The target was an NlpC/P60 domain-containing protein from Candidatus Gottesmanbacteria, possibly just one domain of it.

Target sequence: MVTIQQFIESYLKMKVLGYEFNCPYWSNKIKNKNEILRGFLDGKGDSESIRLKLEKLFSVEPNKAAILSDPEKFRKFAKRHNIGIDCSGLVYRILDNFANLSEIFPGGINKTNVKKLTAEEFCRRKKSAGEAQSGDLIRFNGGRHVALIVDTSKEFITYIHSSSRLTGVQGVHLGKINILDQDKDLDSQNWSEKTRTGESFGRKFFKPDRGDGVFRLKILS

Starting minibinder, 88 residues: DELIIDAGFLDRDQIKRIAPYYDLYQEEYDILRRAIRRARARGASAREIERVIREIERAFRRRIKGMSAENRELSLDILLEIIDEALD

Predicted complex (target, then binder):
Amino acid sequence: MVTIQQFIESYLKMKVLGYEFNCPYWSNKIKNKNEILRGFLDGKGDSESIRLKLEKLFSVEPNKAAILSDPEKFRKFAKRHNIGIDCSGLVYRILDNFANLSEIFPGGINKTNVKKLTAEEFCRRKKSAGEAQSGDLIRFNGGRHVALIVDTSKEFITYIHSSSRLTGVQGVHLGKINILDQDKDLDSQNWSEKTRTGESFGRKFFKPDRGDGVFRLKILS
Amino acid sequence: DELIIDAGFLDRDQIKRIAPYYDLYQEEYDILRRAIRRARARGASAREIERVIREIERAFRRRIKGMSAENRELSLDILLEIIDEALD
């Protein structure tokens, strides 16, 4: 089996026809009462499936050289073709690499949502930055966004997530929390990541009074 | 503007349950957007805008009282998405 660091590299540094990109964000959209826009594998695909799909589309794309040489054009190409991974899809795929999540979450990845992934039934909540460890989930925005912690030290927490309009960086990427007080929750720490408009990501979207927090799957305790 | 609901935090069954209520969510978005725009145009503070949002939210909660408990909870999550979108 691959390590968590090797696994996340397949999303962070996805190789498409020799070019390297972070995996794009994509989620299903509700556009009206009769139109649900569904993407490739519902935005829940493994990195190899997403990579191969993109390579197949580029095999018939007349402008592939121009698109592949420009990260913004690549991101727009993926978006136009409804290809990418959403926040819950990414964390599910990573956790499932070293835990059999289908035994925990009935119905698998397509029947799992952010609130279920972080529910008290399946997780224990951690109340301080000092308790955080690799494999813990961070719940954001009242249960409408999620990330996974991939590294910790006394000085920082590193997390991975897939996002679009919430963050300045789009798609799968790393974020960092600088620990100011190990005994306090993440709202008391210094978040390096910025929103699209330059605000602190944590200050805007991490709301403990709305149930946000650090959550550890009971099977990993 | 047309509301597009990013459903990345929902599962497939939840999307199917709430999609029939799209027109209700679009109406709520329009109400919020117009009210926030008017408040900003008159120089309203962040606290005043929050009060406007809370009043609109209270009305929305009354409009959804007839839904099942599950659909009400999902609709309140969608309302939070709508509020975020209307605030820009």
């Amino acid at each position: 089996m691959v390590t968590i660091q090797q696994f996340i590299e397949s999303y962070l540094k996805m190789k498409v026809l020799g070019y390297e990109f972070n995996c794009p964000y994509w989620s299903n959209k509700i556009k009206n009462k009769n139109e649900i826009l569904r993407g490739f594998l519902d935005g829940k695909g493994d990195s190899e499936s997403i990579r191969l799909k993109l390579e197949k589309l580029f095999s018939v794309e007349p402008n592939k050289a121009a698109i592949l040489s420009d990260p913004e054009k690549f991101r727009k190409f993926a978006k136009r073709h409804n290809i990418g991974i959403d926040c819950s899809g990414l964390v599910y795929r990573i956790l499932d690499n070293f835990a059999n999540l289908s035994e925990i979450f009935p119905g698998g990845i397509n029947k799992t949502n952010v609130k279920k992934l972080t529910a008290e039934e399946f997780c224990r909540r951690k109340k301080s930055a000092g308790e955080a460890q690799s494999g813990d989930l961070i719940r954001f925005n009242g249960g409408r966004h999620v990330a996974l912690i991939v590294d910790t030290s006394k000085e920082f927490i590193t997390y991975i997530h897939s996002s679009s309009r919430l963050t300045g960086v789009q798609g799968v990427h790393l974020g960092k929390i600088n620990i100011l007080d190990q005994d306090k929750d993440l709202d008391s720490q210094n978040w390096s990541e910025k929103t699209r408009t330059g605000e602190s990501f944590g200050r805007k979207f991490f709301k403990p009074d709305r149930g946000d927090g650090v959550f550890r799957l009971k099977i990993l305790s | 503007d047309e509301l597009i609901i990013d459903a990345g935090f929902l599962d497939r069954d939840q999307i199917k349950r709430i999609a029939p209520y799209y027109d209700l969510y679009q109406e709520e978005y329009d109400i919020l957007r117009r009210a926030i725009r008017r408040a900003r145009a008159r120089g309203a503070s962040a606290r005043e805008i929050e009060r406007v949002i809370r009043e609109i939210e209270r009305a929305f909660r009354r409009r959804i009282k007839g839904m099942s408990a599950e659909n009400r909870e999902l609709s309140l999550d969608i309302l939070l998405e709508i509020i975020d979108e209307a605030l820009d």

The site combined a strand around the target's Ile30 with loops and short stretches of helix rich in lysine and arginine. The binder's N-terminal loop made backbone hydrogen bonds to Asn28, Ile30 and Val114, its first helix lay against Ile30 and Ile36, and its fourth faced Lys115, Arg144 and Arg165. All structures and effects described here were computed, not measured.

The first mutant, A19M, changed a binder alanine resting on the target's Ile36. Neither it nor the starting template was predicted to be the better binder. Methionine also reached Ile30, Asn34 and Glu35, apparently to little benefit.

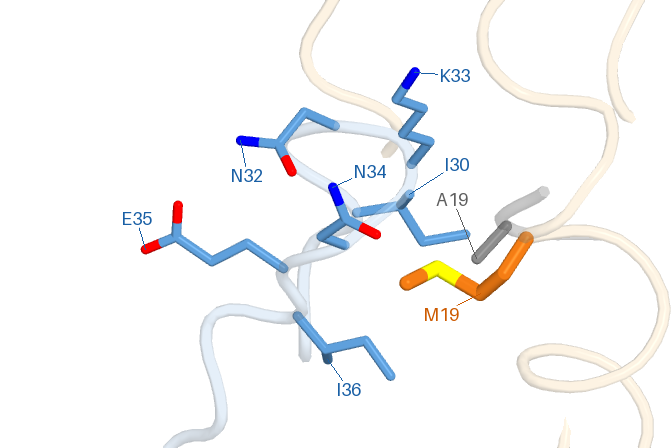
A19M beside target Ile30, Asn34, Glu35 and Ile36, with the old side chain gray, the new one orange and target residues blue. These views use one predicted model apiece and draw its polar contacts as dashes; some don't hold up in repeat predictions, and the text doesn't count them.

L10E replaced a loop leucine that only grazed the target's Lys44 and Asn113. The prediction was much weaker binding. Glutamate paired with Lys44 and hydrogen-bonded to Ser88, but sat near the target's Asp86. The pose shifted and backbone bonds from binder Gly8 and Phe9 were lost, so charge repulsion may have dislodged the loop.

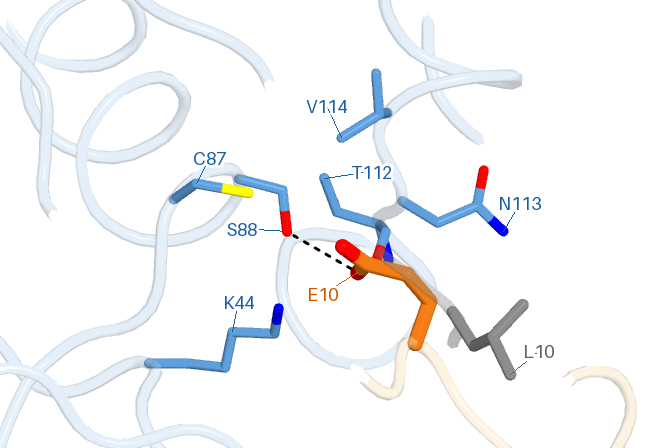
L10E with target Lys44, Ser88 and Asn113.

D84H altered a fourth-helix aspartate that formed a salt bridge with the target's Arg144. Expected binding was about unchanged. Histidine lay against the target's Phe205 instead, perhaps an even trade.

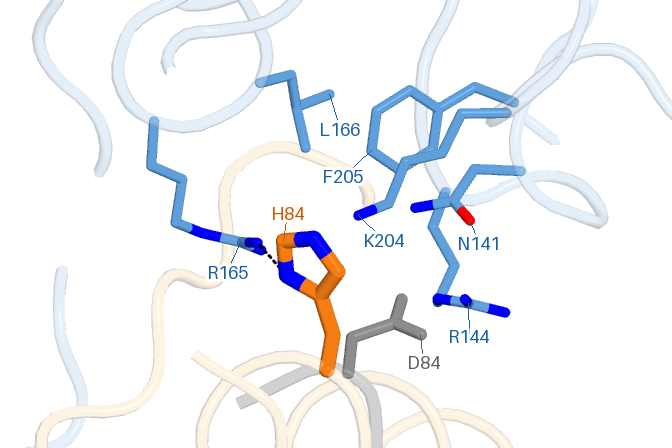
D84H with target Arg144 and Phe205.

In I4Y, the original isoleucine leaned on the target's Lys29 and Lys31. Of the two, the template was the better predicted binder. Tyrosine kept both contacts and added Leu37, but binder Tyr22 lost its hydrogen bond to the Lys31 backbone, which may have outweighed the gain.

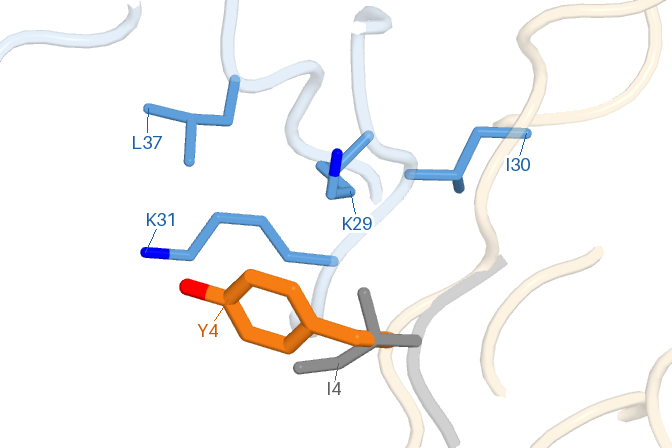
I4Y with target Lys29, Lys31 and Leu37.

D84M returned to the aspartate paired with the target's Arg144. This was predicted to enhance binding, and the mutant became the template. Methionine settled against both Leu166 and Phe205 of the target. A flexible, nonpolar chain probably suited this hydrophobic patch better than histidine, which had reached only Phe205.

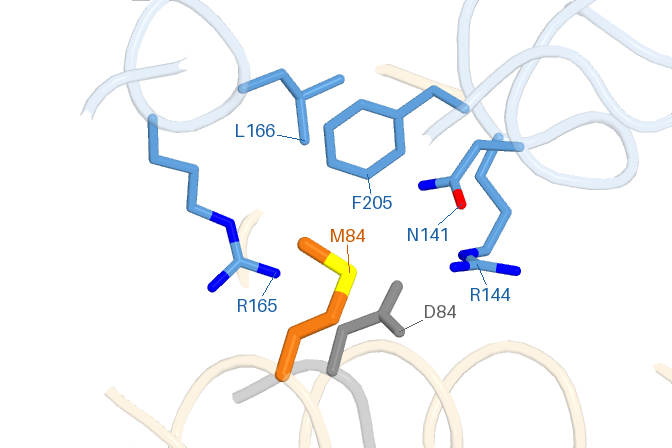
D84M with target Arg144, Leu166 and Phe205.

G8S added a side chain to a loop glycine whose backbone hydrogen-bonded to the target's Ser88. Binding was expected to weaken. Serine kept that bond, made another to Tyr25 and touched Asp86. Those contacts did not explain the loss, though the loop may have needed glycine's conformational freedom.

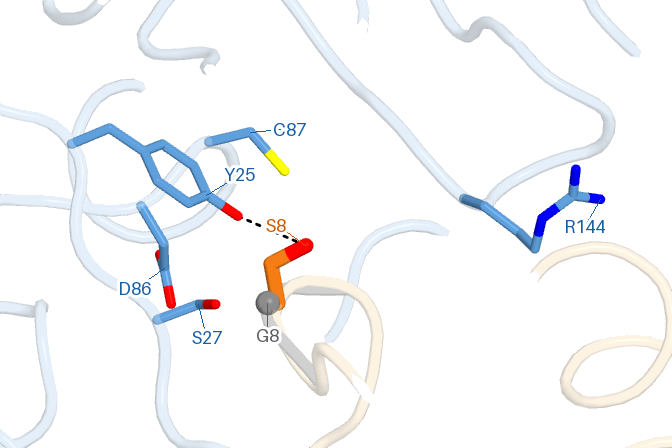
G8S with target Tyr25, Ser27 and Asp86.

E81R reversed the charge of a glutamate that began with salt bridges to the target's Arg144 and Arg165. The template came out ahead in predicted binding. The new arginine hardly met either residue, presumably because a positive side chain had little to offer two others.

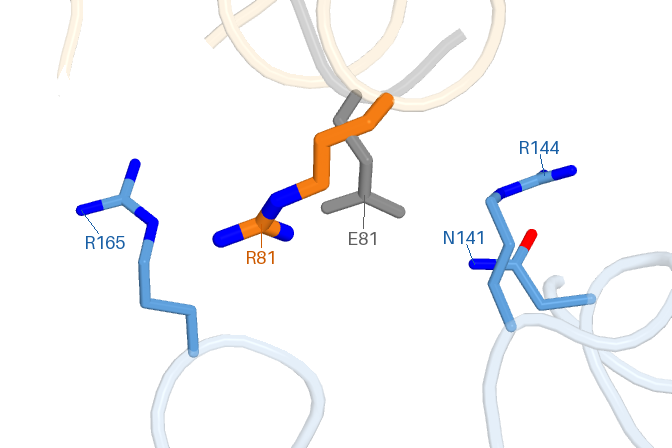
E81R with target Arg144 and Arg165.

R12Q changed a first-helix arginine that paired with the target's Asp42 and contacted Asn110, while lying near the like-charged Arg38. The calculation showed no real effect on binding. Glutamine hydrogen-bonded to Arg38 and Asp42 and kept the backbone bond to Asn110. Losing an attraction and a repulsion together may have balanced out.

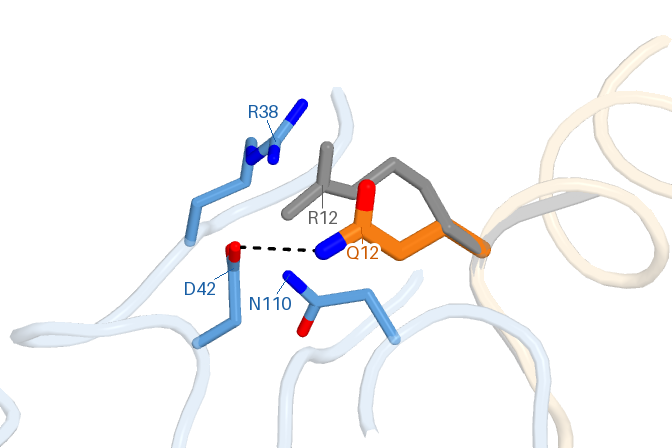
R12Q with target Arg38, Asp42 and Asn110.

E28T concerned a second-helix glutamate with no lasting target contact. Binding was expected to stay much the same. Threonine made no steady contact either, consistent with a position outside the interface.

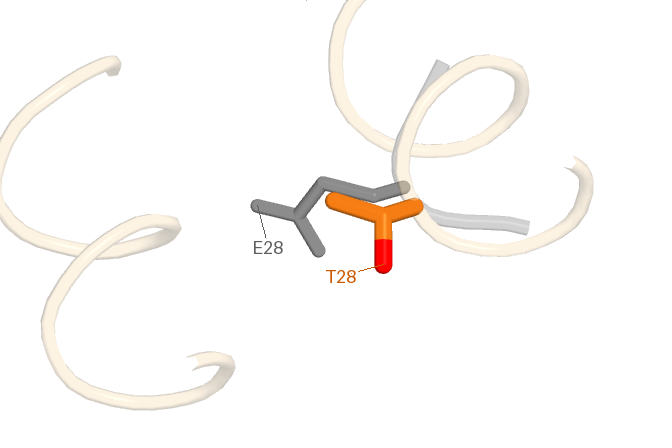
E28T, with no target residue close enough to be drawn.

D11A trimmed a loop aspartate that touched the target's Lys111 and Thr112 and hydrogen-bonded to Asn113. Mutant and template were level in predicted binding. Alanine retained only the Lys111 contact, suggesting that the hydrogen bond contributed little.

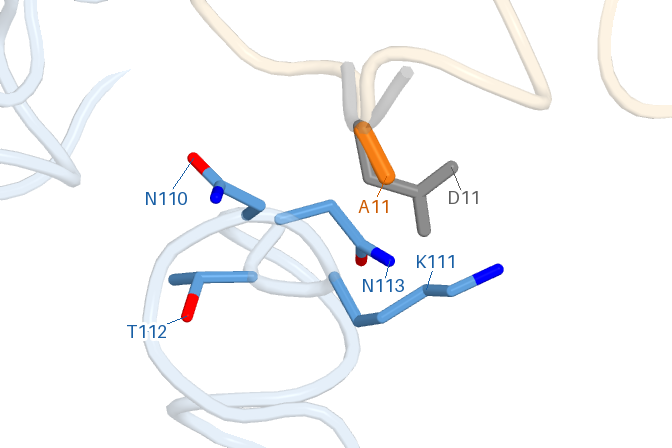
D11A with target Lys111, Thr112 and Asn113.

I18P put proline into the first helix, where isoleucine lay on the target's Ile30. Predicted binding fell sharply, and the mutant could not be placed reliably on the target. Proline lacks a backbone amide hydrogen and likely disrupted the helix.

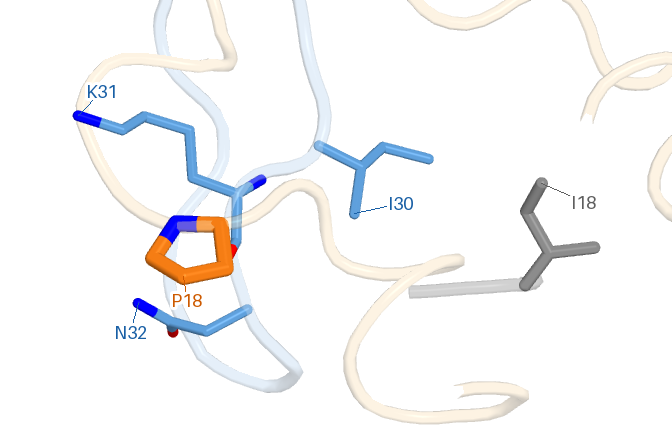
I18P, laid onto the template's pose, with target Ile30, Lys31 and Asn32.

I5M exchanged a loop isoleucine that met the target's Ile30 through both side-chain packing and a backbone hydrogen bond. The expected result was weaker binding. Methionine preserved both interactions, leaving the cause unclear. Possibly the β-branched isoleucine held the extended backbone better.

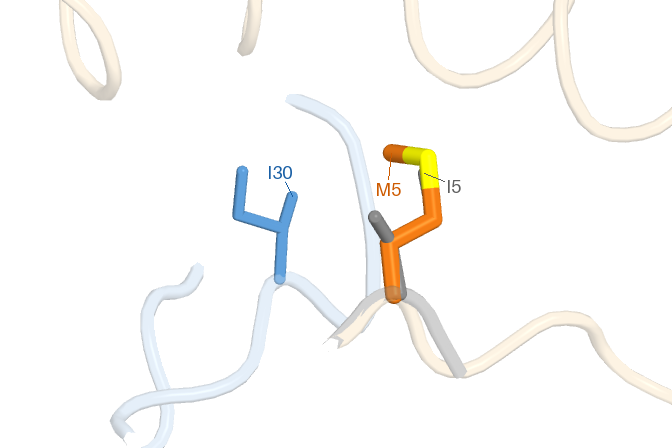
I5M with target Ile30.

R12L revisited the arginine near the target's Arg38, Asp42 and Asn110. Of the two, the mutant was the better predicted binder, and it became the template. Leucine gave up Asp42 and Asn110 and nestled against Arg38, while binder Lys16 and Ala19 gained contacts with Ile36 and Ile30, respectively. Since glutamine had also removed the charge without benefit, nonpolar packing was the likelier explanation.

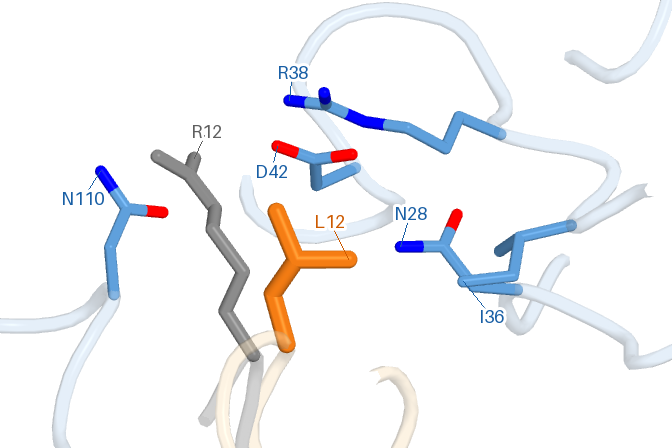
R12L with target Ile36, Arg38, Asp42 and Asn110.

I15T made a first-helix isoleucine, in contact with the target's Ile30 and Ile36, smaller and more polar. The predicted effect on binding was negligible. Threonine still touched both, so its branched shape may have sufficed, even though binder Asp6 lost its salt bridge to Lys29.

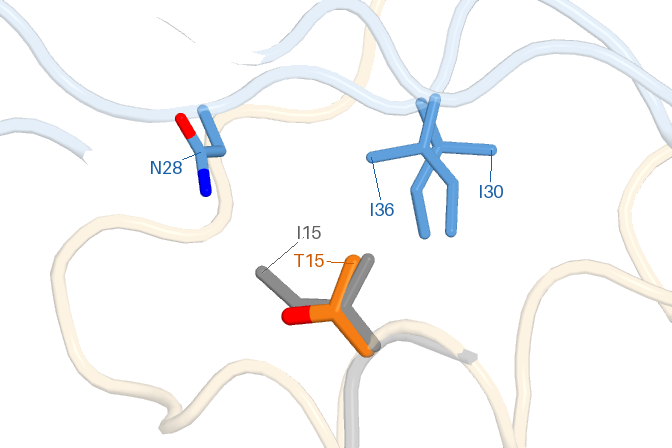
I15T with target Ile30 and Ile36.

I31R placed a charge at a second-helix isoleucine that had no regular target partner. Binding was expected to remain about as it was. Arginine found no partner either, probably being too far away.

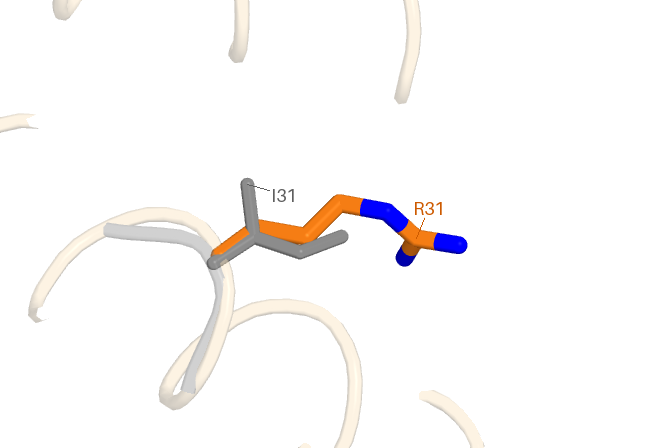
I31R, with no target residue near enough to be drawn.

D11T changed the aspartate that, in this template, touched the target's Lys111 and hydrogen-bonded to Asn113. Neither version had the edge in predicted binding. Threonine lay along Lys111, Thr112 and Asn113 without that bond, which again seemed dispensable.

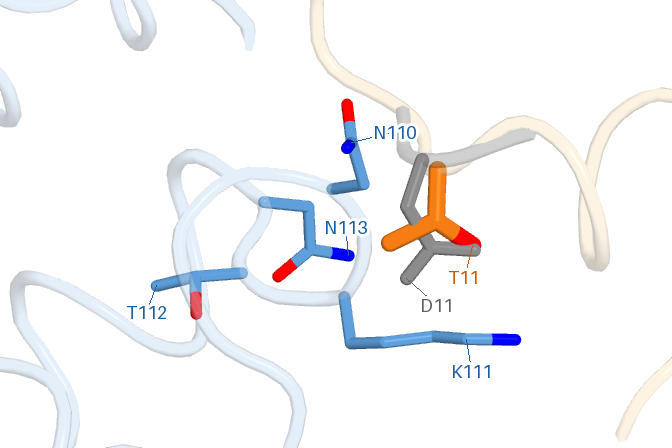
D11T with target Lys111, Thr112 and Asn113.

The best design overall was R12L+D84M, with a confidently modelled interface and better predicted binding than the start.

Final sequence: DELIIDAGFLDLDQIKRIAPYYDLYQEEYDILRRAIRRARARGASAREIERVIREIERAFRRRIKGMSAENRELSLDILLEIIMEALD

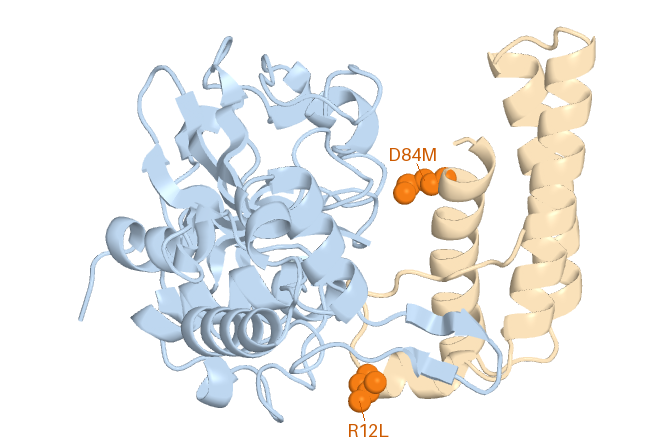
The final complex, with the target pale blue, the binder pale orange and the side chains that differ from the start as orange spheres.

The predictions favored nonpolar side chains at two binder positions that had begun with salt bridges: leucine at 12, against the target's Arg38, and methionine at 84, against Leu166 and Phe205. They also favored keeping the binder's Ile4, Ile5, Gly8 and Leu10 in the backbone-bonded loop, Ile18 on the target's Ile30, and an acid at 81 facing Arg144. Binder positions 11, 15, 19, 28 and 31 tolerated the substitutions tried. The things to avoid, on these calculations, were proline in the first helix, a negative charge at 10 near the target's Asp86, a positive charge at 81, and enlarging or reshaping the side chains at 4, 5 and 8, even where that added contacts.